# A nanobody against an Actinoplanes phosphatase

Target, a protein-tyrosine-phosphatase from Actinoplanes rishiriensis: MNDHRPFSILHVCVGNICRSVLAERLTRLEVQKRLGRQAHLVQVSSAGTRARPNAPMHPHTAAALRALGATTDQSAARRLTPALITAADVILTATVTERDDVLSMMPAALNRTFTLREFARLSVHLPPPESSPLFQPRAVVSTVLGLRWRLAAGAYDGDDIADPRRTRAALQVCAGVIADAVRCSMSALFTAGDALRLEDQPRA

Starting nanobody: EVQLVESGGGLVQAGESLRLSCAASGSIGIIHAMGWYRQPPGKQREGVAAIFIGGKLFYAESVKGRFAISKANAKNTVYLQMNSLRPEDTAVYYCKVLQLSVSYWGQGTQVTVSS

Structure prediction before any mutation:
Amino acid sequence: MNDHRPFSILHVCVGNICRSVLAERLTRLEVQKRLGRQAHLVQVSSAGTRARPNAPMHPHTAAALRALGATTDQSAARRLTPALITAADVILTATVTERDDVLSMMPAALNRTFTLREFARLSVHLPPPESSPLFQPRAVVSTVLGLRWRLAAGAYDGDDIADPRRTRAALQVCAGVIADAVRCSMSALFTAGDALRLEDQPRA
Amino acid sequence: EVQLVESGGGLVQAGESLRLSCAASGSIGIIHAMGWYRQPPGKQREGVAAIFIGGKLFYAESVKGRFAISKANAKNTVYLQMNSLRPEDTAVYYCKVLQLSVSYWGQGTQVTVSS
Repeated sequence: MNDHRPFSILHVCVGNICRSVLAERLTRLEVQKRLGRQAHLVQVSSAGTRARPNAPMHPHTAAALRALGATTDQSAARRLTPALITAADVILTATVTERDDVLSMMPAALNRTFTLREFARLSVHLPPPESSPLFQPRAVVSTVLGLRWRLAAGAYDGDDIADPRRTRAALQVCAGVIADAVRCSMSALFTAGDALRLEDQPRA
Repeated sequence: EVQLVESGGGLVQAGESLRLSCAASGSIGIIHAMGWYRQPPGKQREGVAAIFIGGKLFYAESVKGRFAISKANAKNTVYLQMNSLRPEDTAVYYCKVLQLSVSYWGQGTQVTVSS
């Protein structure tokens, strides 16, 4: 029994051809930039709550990714399943509606499911890194969960990433919003310059 | 609609204990989180403790080791055991229940800790 499994990030939207594909490919790019040779320790994937299986990413999604230097090859949409939810260490959804869809499939996933912009916004409030030279992304997820409770004093609906119109301009704007949230979220999970270490599960 | 009723507040001296309870009733589905917030005089409301679905716990740093949250699932009731109370713990304490994206709030119960 080895607890050194790769850290798994699952992005979710409705169709898995625009928003979650943007988030997936931009996250892979950001992880590669931050971790270099250690990037293989992080697995990034996506799914859609109502995806048509095997649909390619939208052509304007591909154009926005290319403009940002991300890969566009071998895209095939897939439906969100309980197995995908179970395998993920953190689930980042485009909107609260998709977050609720995840929780309806698996209520215990609440502890590791956030909208992408929610996660980014909460991560601003993380304490400075400990003096340890290693970071533990699963511990960061737990801390962000606690921040959600501590800071959730009011109603919230401003973190949604709306389903963009299928125009080139709309996808470019959407890609920019997602890129910013991804950069912030990945900075919180993976401190630049530190060695990534996947923590062992503590024994009781 | 979910209704929350808090009880167990009151006036105590520093170092003493209180136990708050919050009973949820009404149209109860899957409860994703239950817990407590507090609003000290003249300050903003802050999260104190939560129990999340699956049993994961949260405590604010200022109450760790002194407060304990628990729940009785059969009664849809969450408890906050508050030990070693300090004057700084003086606040109105609010229960919160989260079902999916919907937050339900209690009306609040006053806790006052005198020195």

The site is mostly helical, spanning target residues V96 to N111 and L145 to R150, with A152 and A153 in a loop. Numbering is sequential along each chain, rather than by an antibody scheme, and every swap is in the binder. All structures and binding outcomes here are computed predictions, not measurements.

## The CDR loops and their neighbors

Is binding lost with S103T?

Result: Yes, predicted binding declines. Binder S103, in CDR3, has no lasting target contact, and with threonine the complex cannot be modelled reliably. The contacts do not explain why.

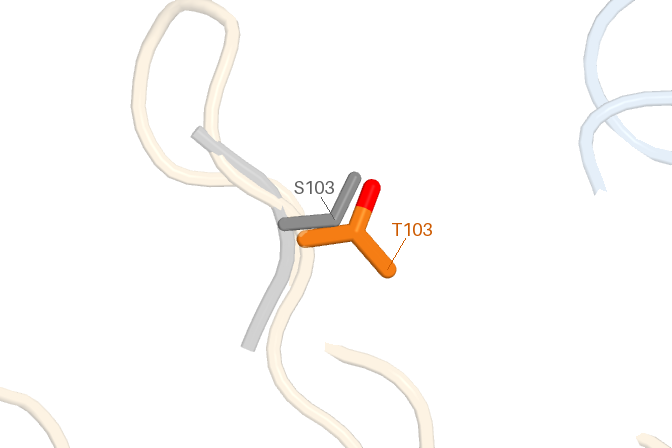
S103T, with no target residue near enough to draw; close-ups show the old side chain in gray, the new in orange and target residues in blue. Here and below, any dashes link polar atoms that lie close in one sampled model; the discussion ignores those that don't recur across predictions.

Is the F52D variant a weaker or stronger partner?

Result: Much weaker, by prediction. In CDR2, F52 lies against target L145 and W149. Aspartate gives no dependable pose, probably because a short, charged group replaces that hydrophobic contact poorly.

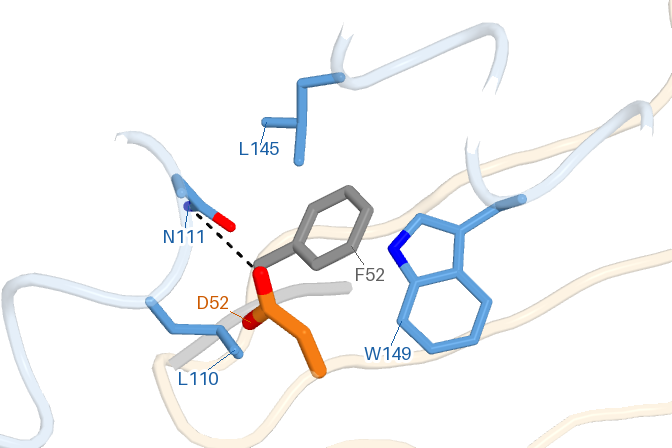
F52D with target L110, N111, L145 and W149.

Would I30W bind less well than the best design so far?

Result: Yes, less well in the model. CDR1's I30 rests on target P107. Tryptophan leaves the binding arrangement uncertain and may be too bulky here.

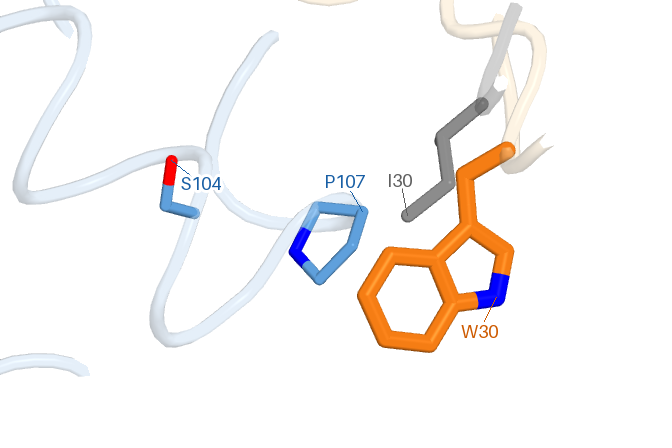
I30W with target S104 and P107.

Is G35M cause for worry?

Result: Yes, binding is predicted to worsen. G35, in CDR1, only grazes target W149. Methionine yields no reliable pose, perhaps because it takes space the target's ring needs.

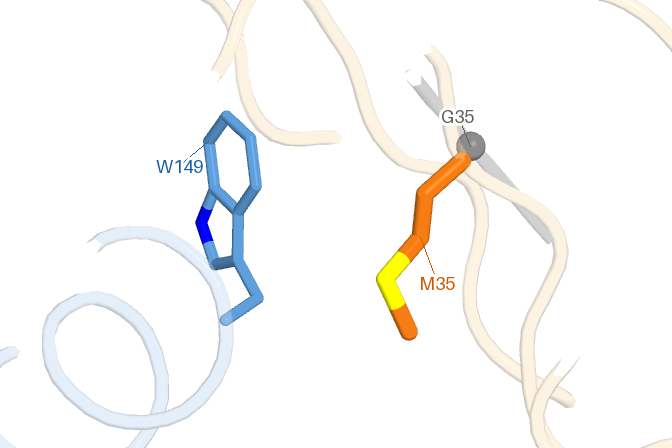
G35M with target W149.

How does S101Q compare with the best design so far?

Result: It probably underperforms in the predicted ranking. CDR3's S101 hydrogen-bonds to target D100. Glutamine is also polar, but its placement is uncertain, and it may be too long for that bond.

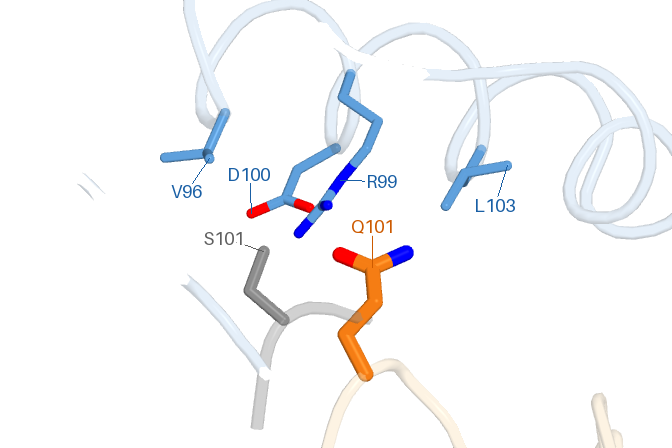
S101Q with target V96, R99, D100 and L103.

Is binding lost with K56T/L100K?

Result: No, predicted binding improves, and both swaps are kept. In CDR2, K56 gives up a hydrogen bond to target S142 and contact with L145, while threonine just brushes N111. In CDR3, L100 only skims the target, whereas lysine lies against target D100 and hydrogen-bonds to S104. Binder S101 gains a bond to target R99, and binder W36 a backbone bond to W149. A positive charge plausibly suits the acidic D100, but neither swap is tested alone.

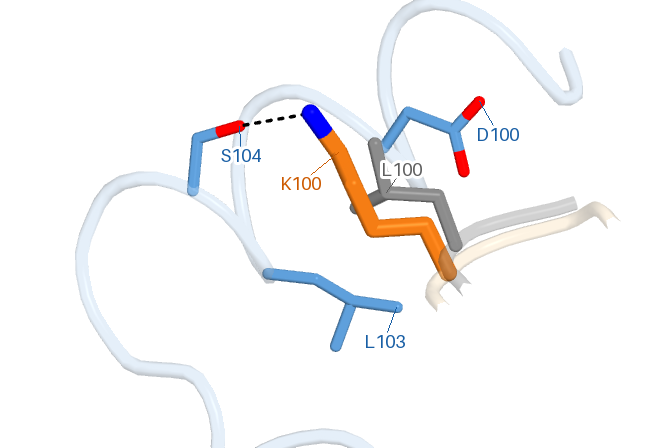
L100K with target D100, L103 and S104.

## The W149 and P107 patches

Is the F58W variant a weaker or stronger partner?

Result: Stronger, the model suggests, so W58 is carried forward. Both aromatic residues at this CDR2 position cover target G146, W149 and R150. The larger ring may cover them more fully, although binder W36 loses its backbone bond to W149.

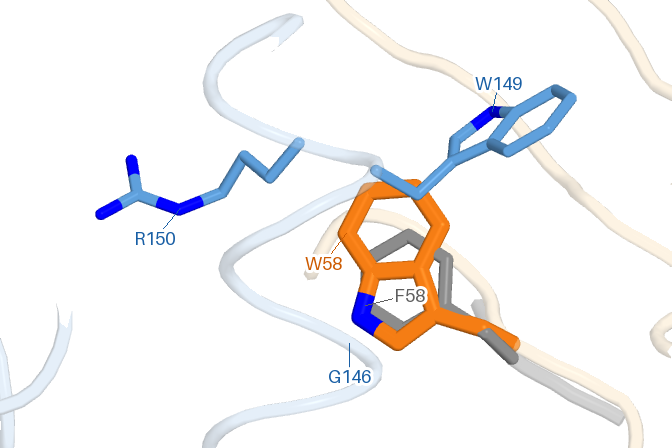
F58W with target G146, W149 and R150.

Would H32Y/T56K bind less well than the best design so far?

Result: Yes, far less well by prediction. In CDR1, tyrosine touches the same target residues as histidine: L103, P107 and L110. The restored K56 regains target S142 and L145 and lies against N111. However, binder K100 stops packing against target S104, and binder S101 loses its backbone bond to target D100. A disturbed CDR3 may matter, but neither swap can be singled out.

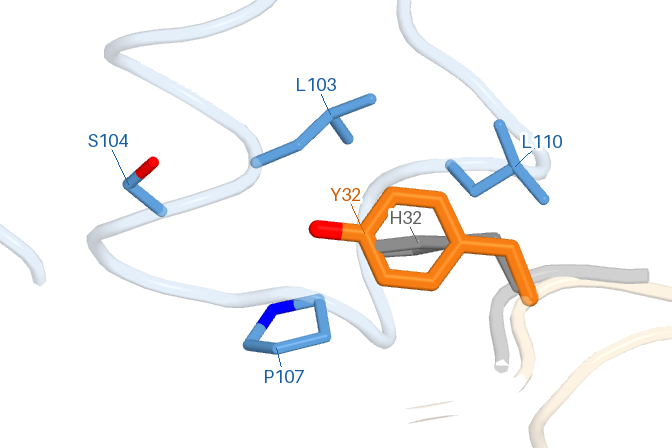
H32Y with target L103, S104, P107 and L110.

Should F52Y/I53M raise concern?

Result: Yes, binding is predicted to worsen sharply. F52 covers target L145 and W149, while its CDR2 neighbor I53 meets P107, A108 and L110 and bonds through its backbone to N111. The variant has no trustworthy pose. The added hydroxyl, the more flexible methionine or both could spoil this hydrophobic fit.

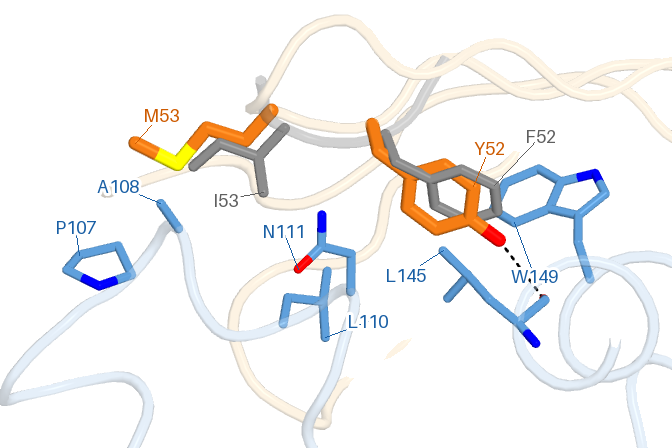
F52Y/I53M with target P107, A108, L110, N111, L145 and W149.

## CDR3 and the D100 patch

How does V102T compare with the best design so far?

Result: It is predicted to outperform that design, and T102 stays. Neither valine nor the similarly shaped, more polar threonine holds a target contact at this CDR3 position, so the contacts leave the gain unexplained.

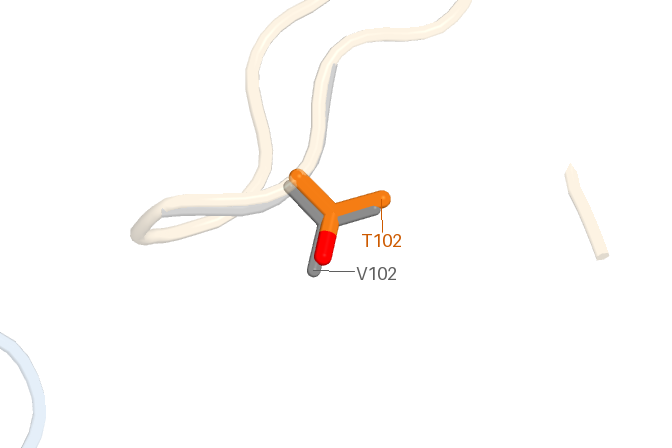
V102T, with no target residue near enough to draw.

Is binding lost with K100R?

Result: Yes, predicted binding declines steeply. Arginine keeps lysine's contact with target D100 and hydrogen bond to S104. It adds a bond to that aspartate's backbone but no longer packs against S104. So small a change hardly explains the drop, though positive charge alone seems insufficient.

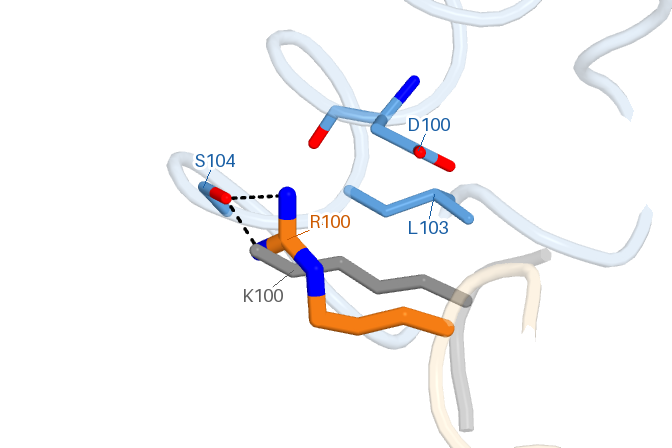
K100R with target D100, L103 and S104.

## Around W149 and along CDR3

Is the A33L variant a weaker or stronger partner?

Result: Much weaker, it appears from the model. CDR1's A33 sets its methyl group against target W149. Leucine gives no reliable complex, suggesting little spare room there.

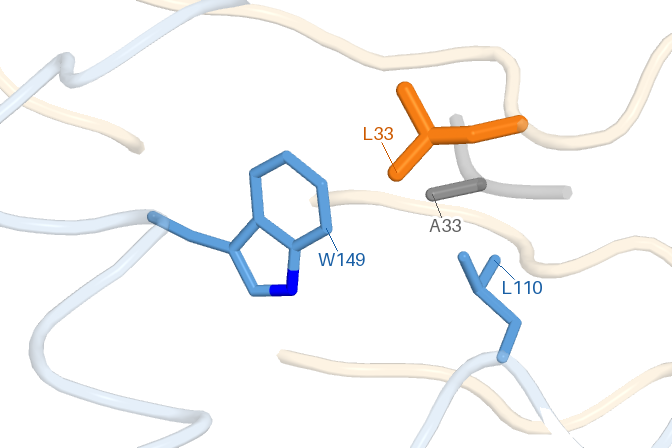
A33L with target L110 and W149.

Would A50N bind less well than the best design so far?

Result: Yes, less well as modelled. CDR2's A50 sits against target W149, which asparagine only grazes. Binder A33 and Y37 also stop packing on that ring, and H32 loses target L110. New contacts from binder F52 to N111 and L98 to W149 apparently do not compensate. The larger, polar side chain may unsettle the pocket.

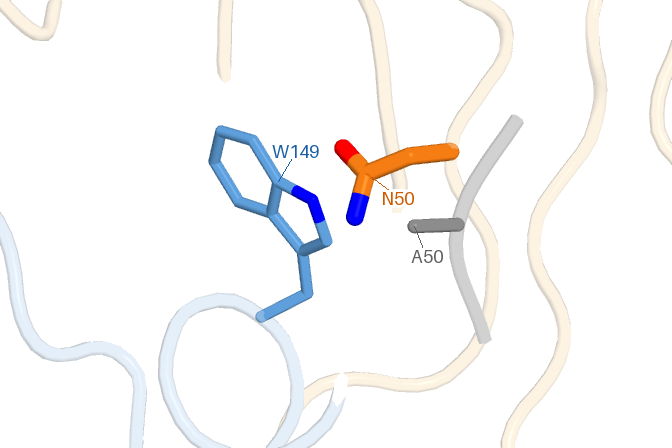
A50N with target W149.

Is L98K/S101Q cause for worry?

Result: Yes, predicted binding is far worse. In CDR3, L98 lightly touches target L110, and S101 hydrogen-bonds to target R99 and D100. The variant cannot be placed reliably. S101Q alone already lowers the prediction in the starting design, but lysine's share is unknown.

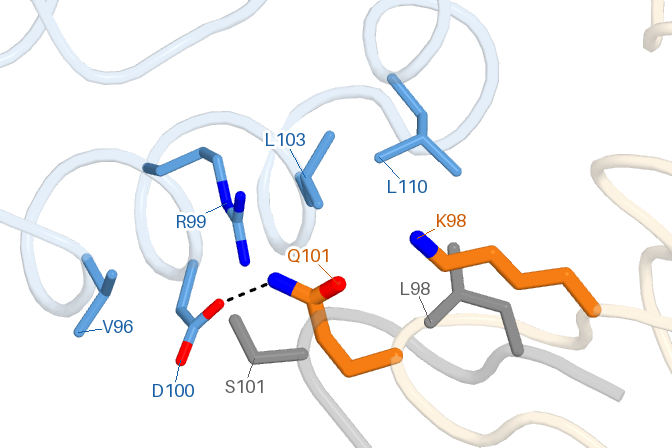
L98K/S101Q with target V96, R99, D100, L103 and L110.

How does S101R compare with the best design so far?

Result: It is expected to underperform by a wide margin. Serine bonds to target R99 and D100, while arginine gives no dependable pose despite a charge opposite to the aspartate's. Together with glutamine, this suggests the position needs a short side chain.

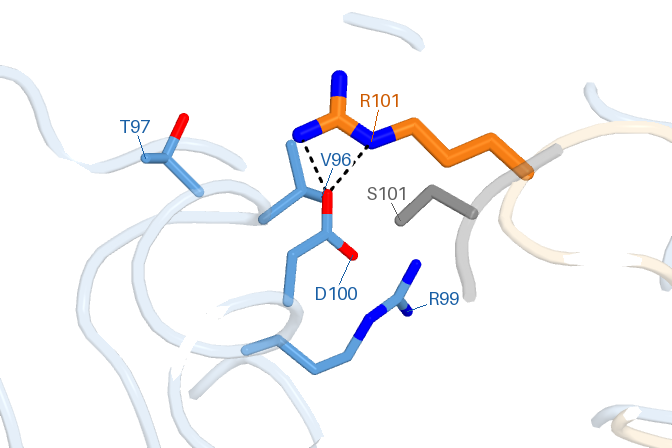
S101R with target V96, T97, R99 and D100.

Is binding lost with G35R/W58R?

Result: Yes, predicted binding falls sharply, and the pose is uncertain. G35 sits at the edge of target W149, and W58 covers G146, W149 and R150. Arginine could crowd the first position or repel target R150 from the second; the pair does not separate these effects.

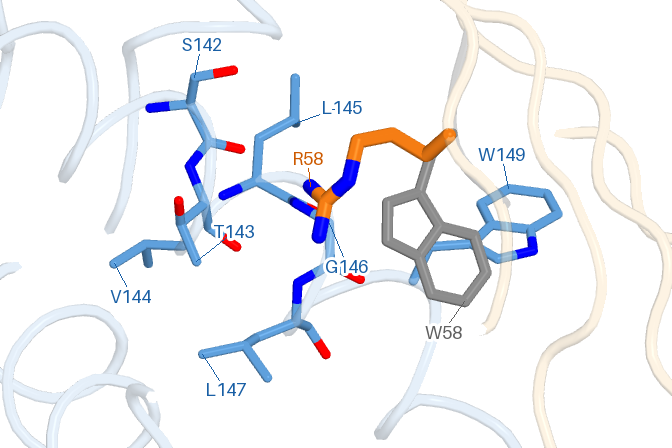
W58R, laid onto the earlier design's pose, with target residues including L145, G146 and W149.

Is the F52M variant a weaker or stronger partner?

Result: Weaker, by prediction. Methionine keeps phenylalanine's contacts with target L145 and W149 and adds L110. However, binder H32 and I53 both lose L110, and binder A49 loses its backbone bond to W149. The rigid ring may hold its neighbors in place better.

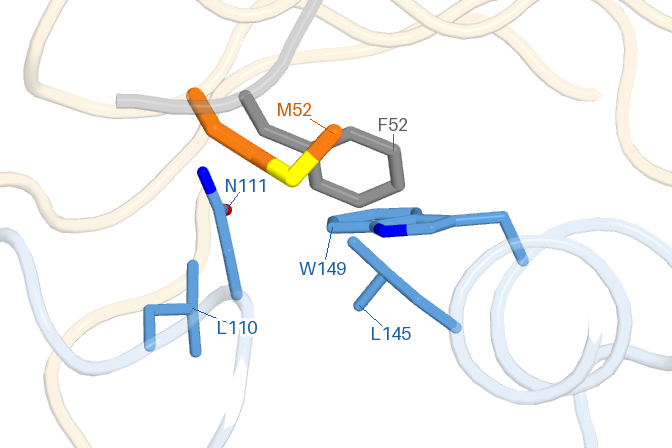
F52M with target L110, N111, L145 and W149.

## What the target wants

The best design overall carries K56T/F58W/L100K/V102T and is predicted to bind far better than the start, with a confidently modelled interface.

Final nanobody: EVQLVESGGGLVQAGESLRLSCAASGSIGIIHAMGWYRQPPGKQREGVAAIFIGGTLWYAESVKGRFAISKANAKNTVYLQMNSLRPEDTAVYYCKVLQKSTSYWGQGTQVTVSS

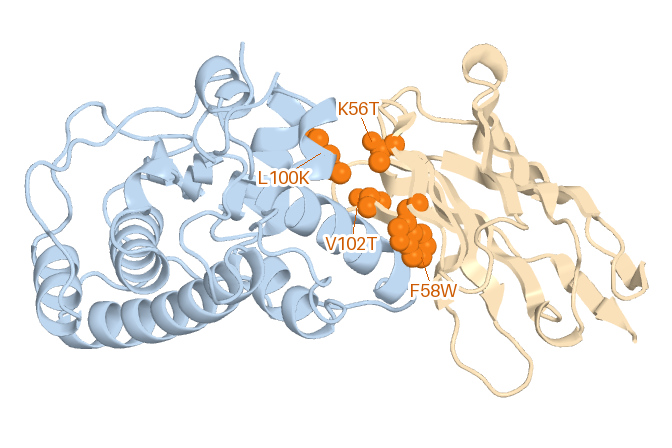
The final complex, with the target pale blue, the binder pale orange and side chains that differ from the start as orange spheres.

The predictions favor a close fit around target W149: small residues at binder 33, 35 and 50, phenylalanine at 52 and tryptophan at 58. Binder Y37, A49 and K96 also meet that residue, while I30, H32 and I53 cover the hydrophobic patch around target P107.

Near target R99, D100 and S104, they favor lysine over arginine at binder 100 and a short hydrogen-bonding serine at 101. Threonine is favored at binder 102 but not at 103, for unclear reasons, and T56 is supported only alongside K100. They argue against extra bulk at binder 30, 33 or 35, polar replacements at 50 or 52, and long side chains at 101.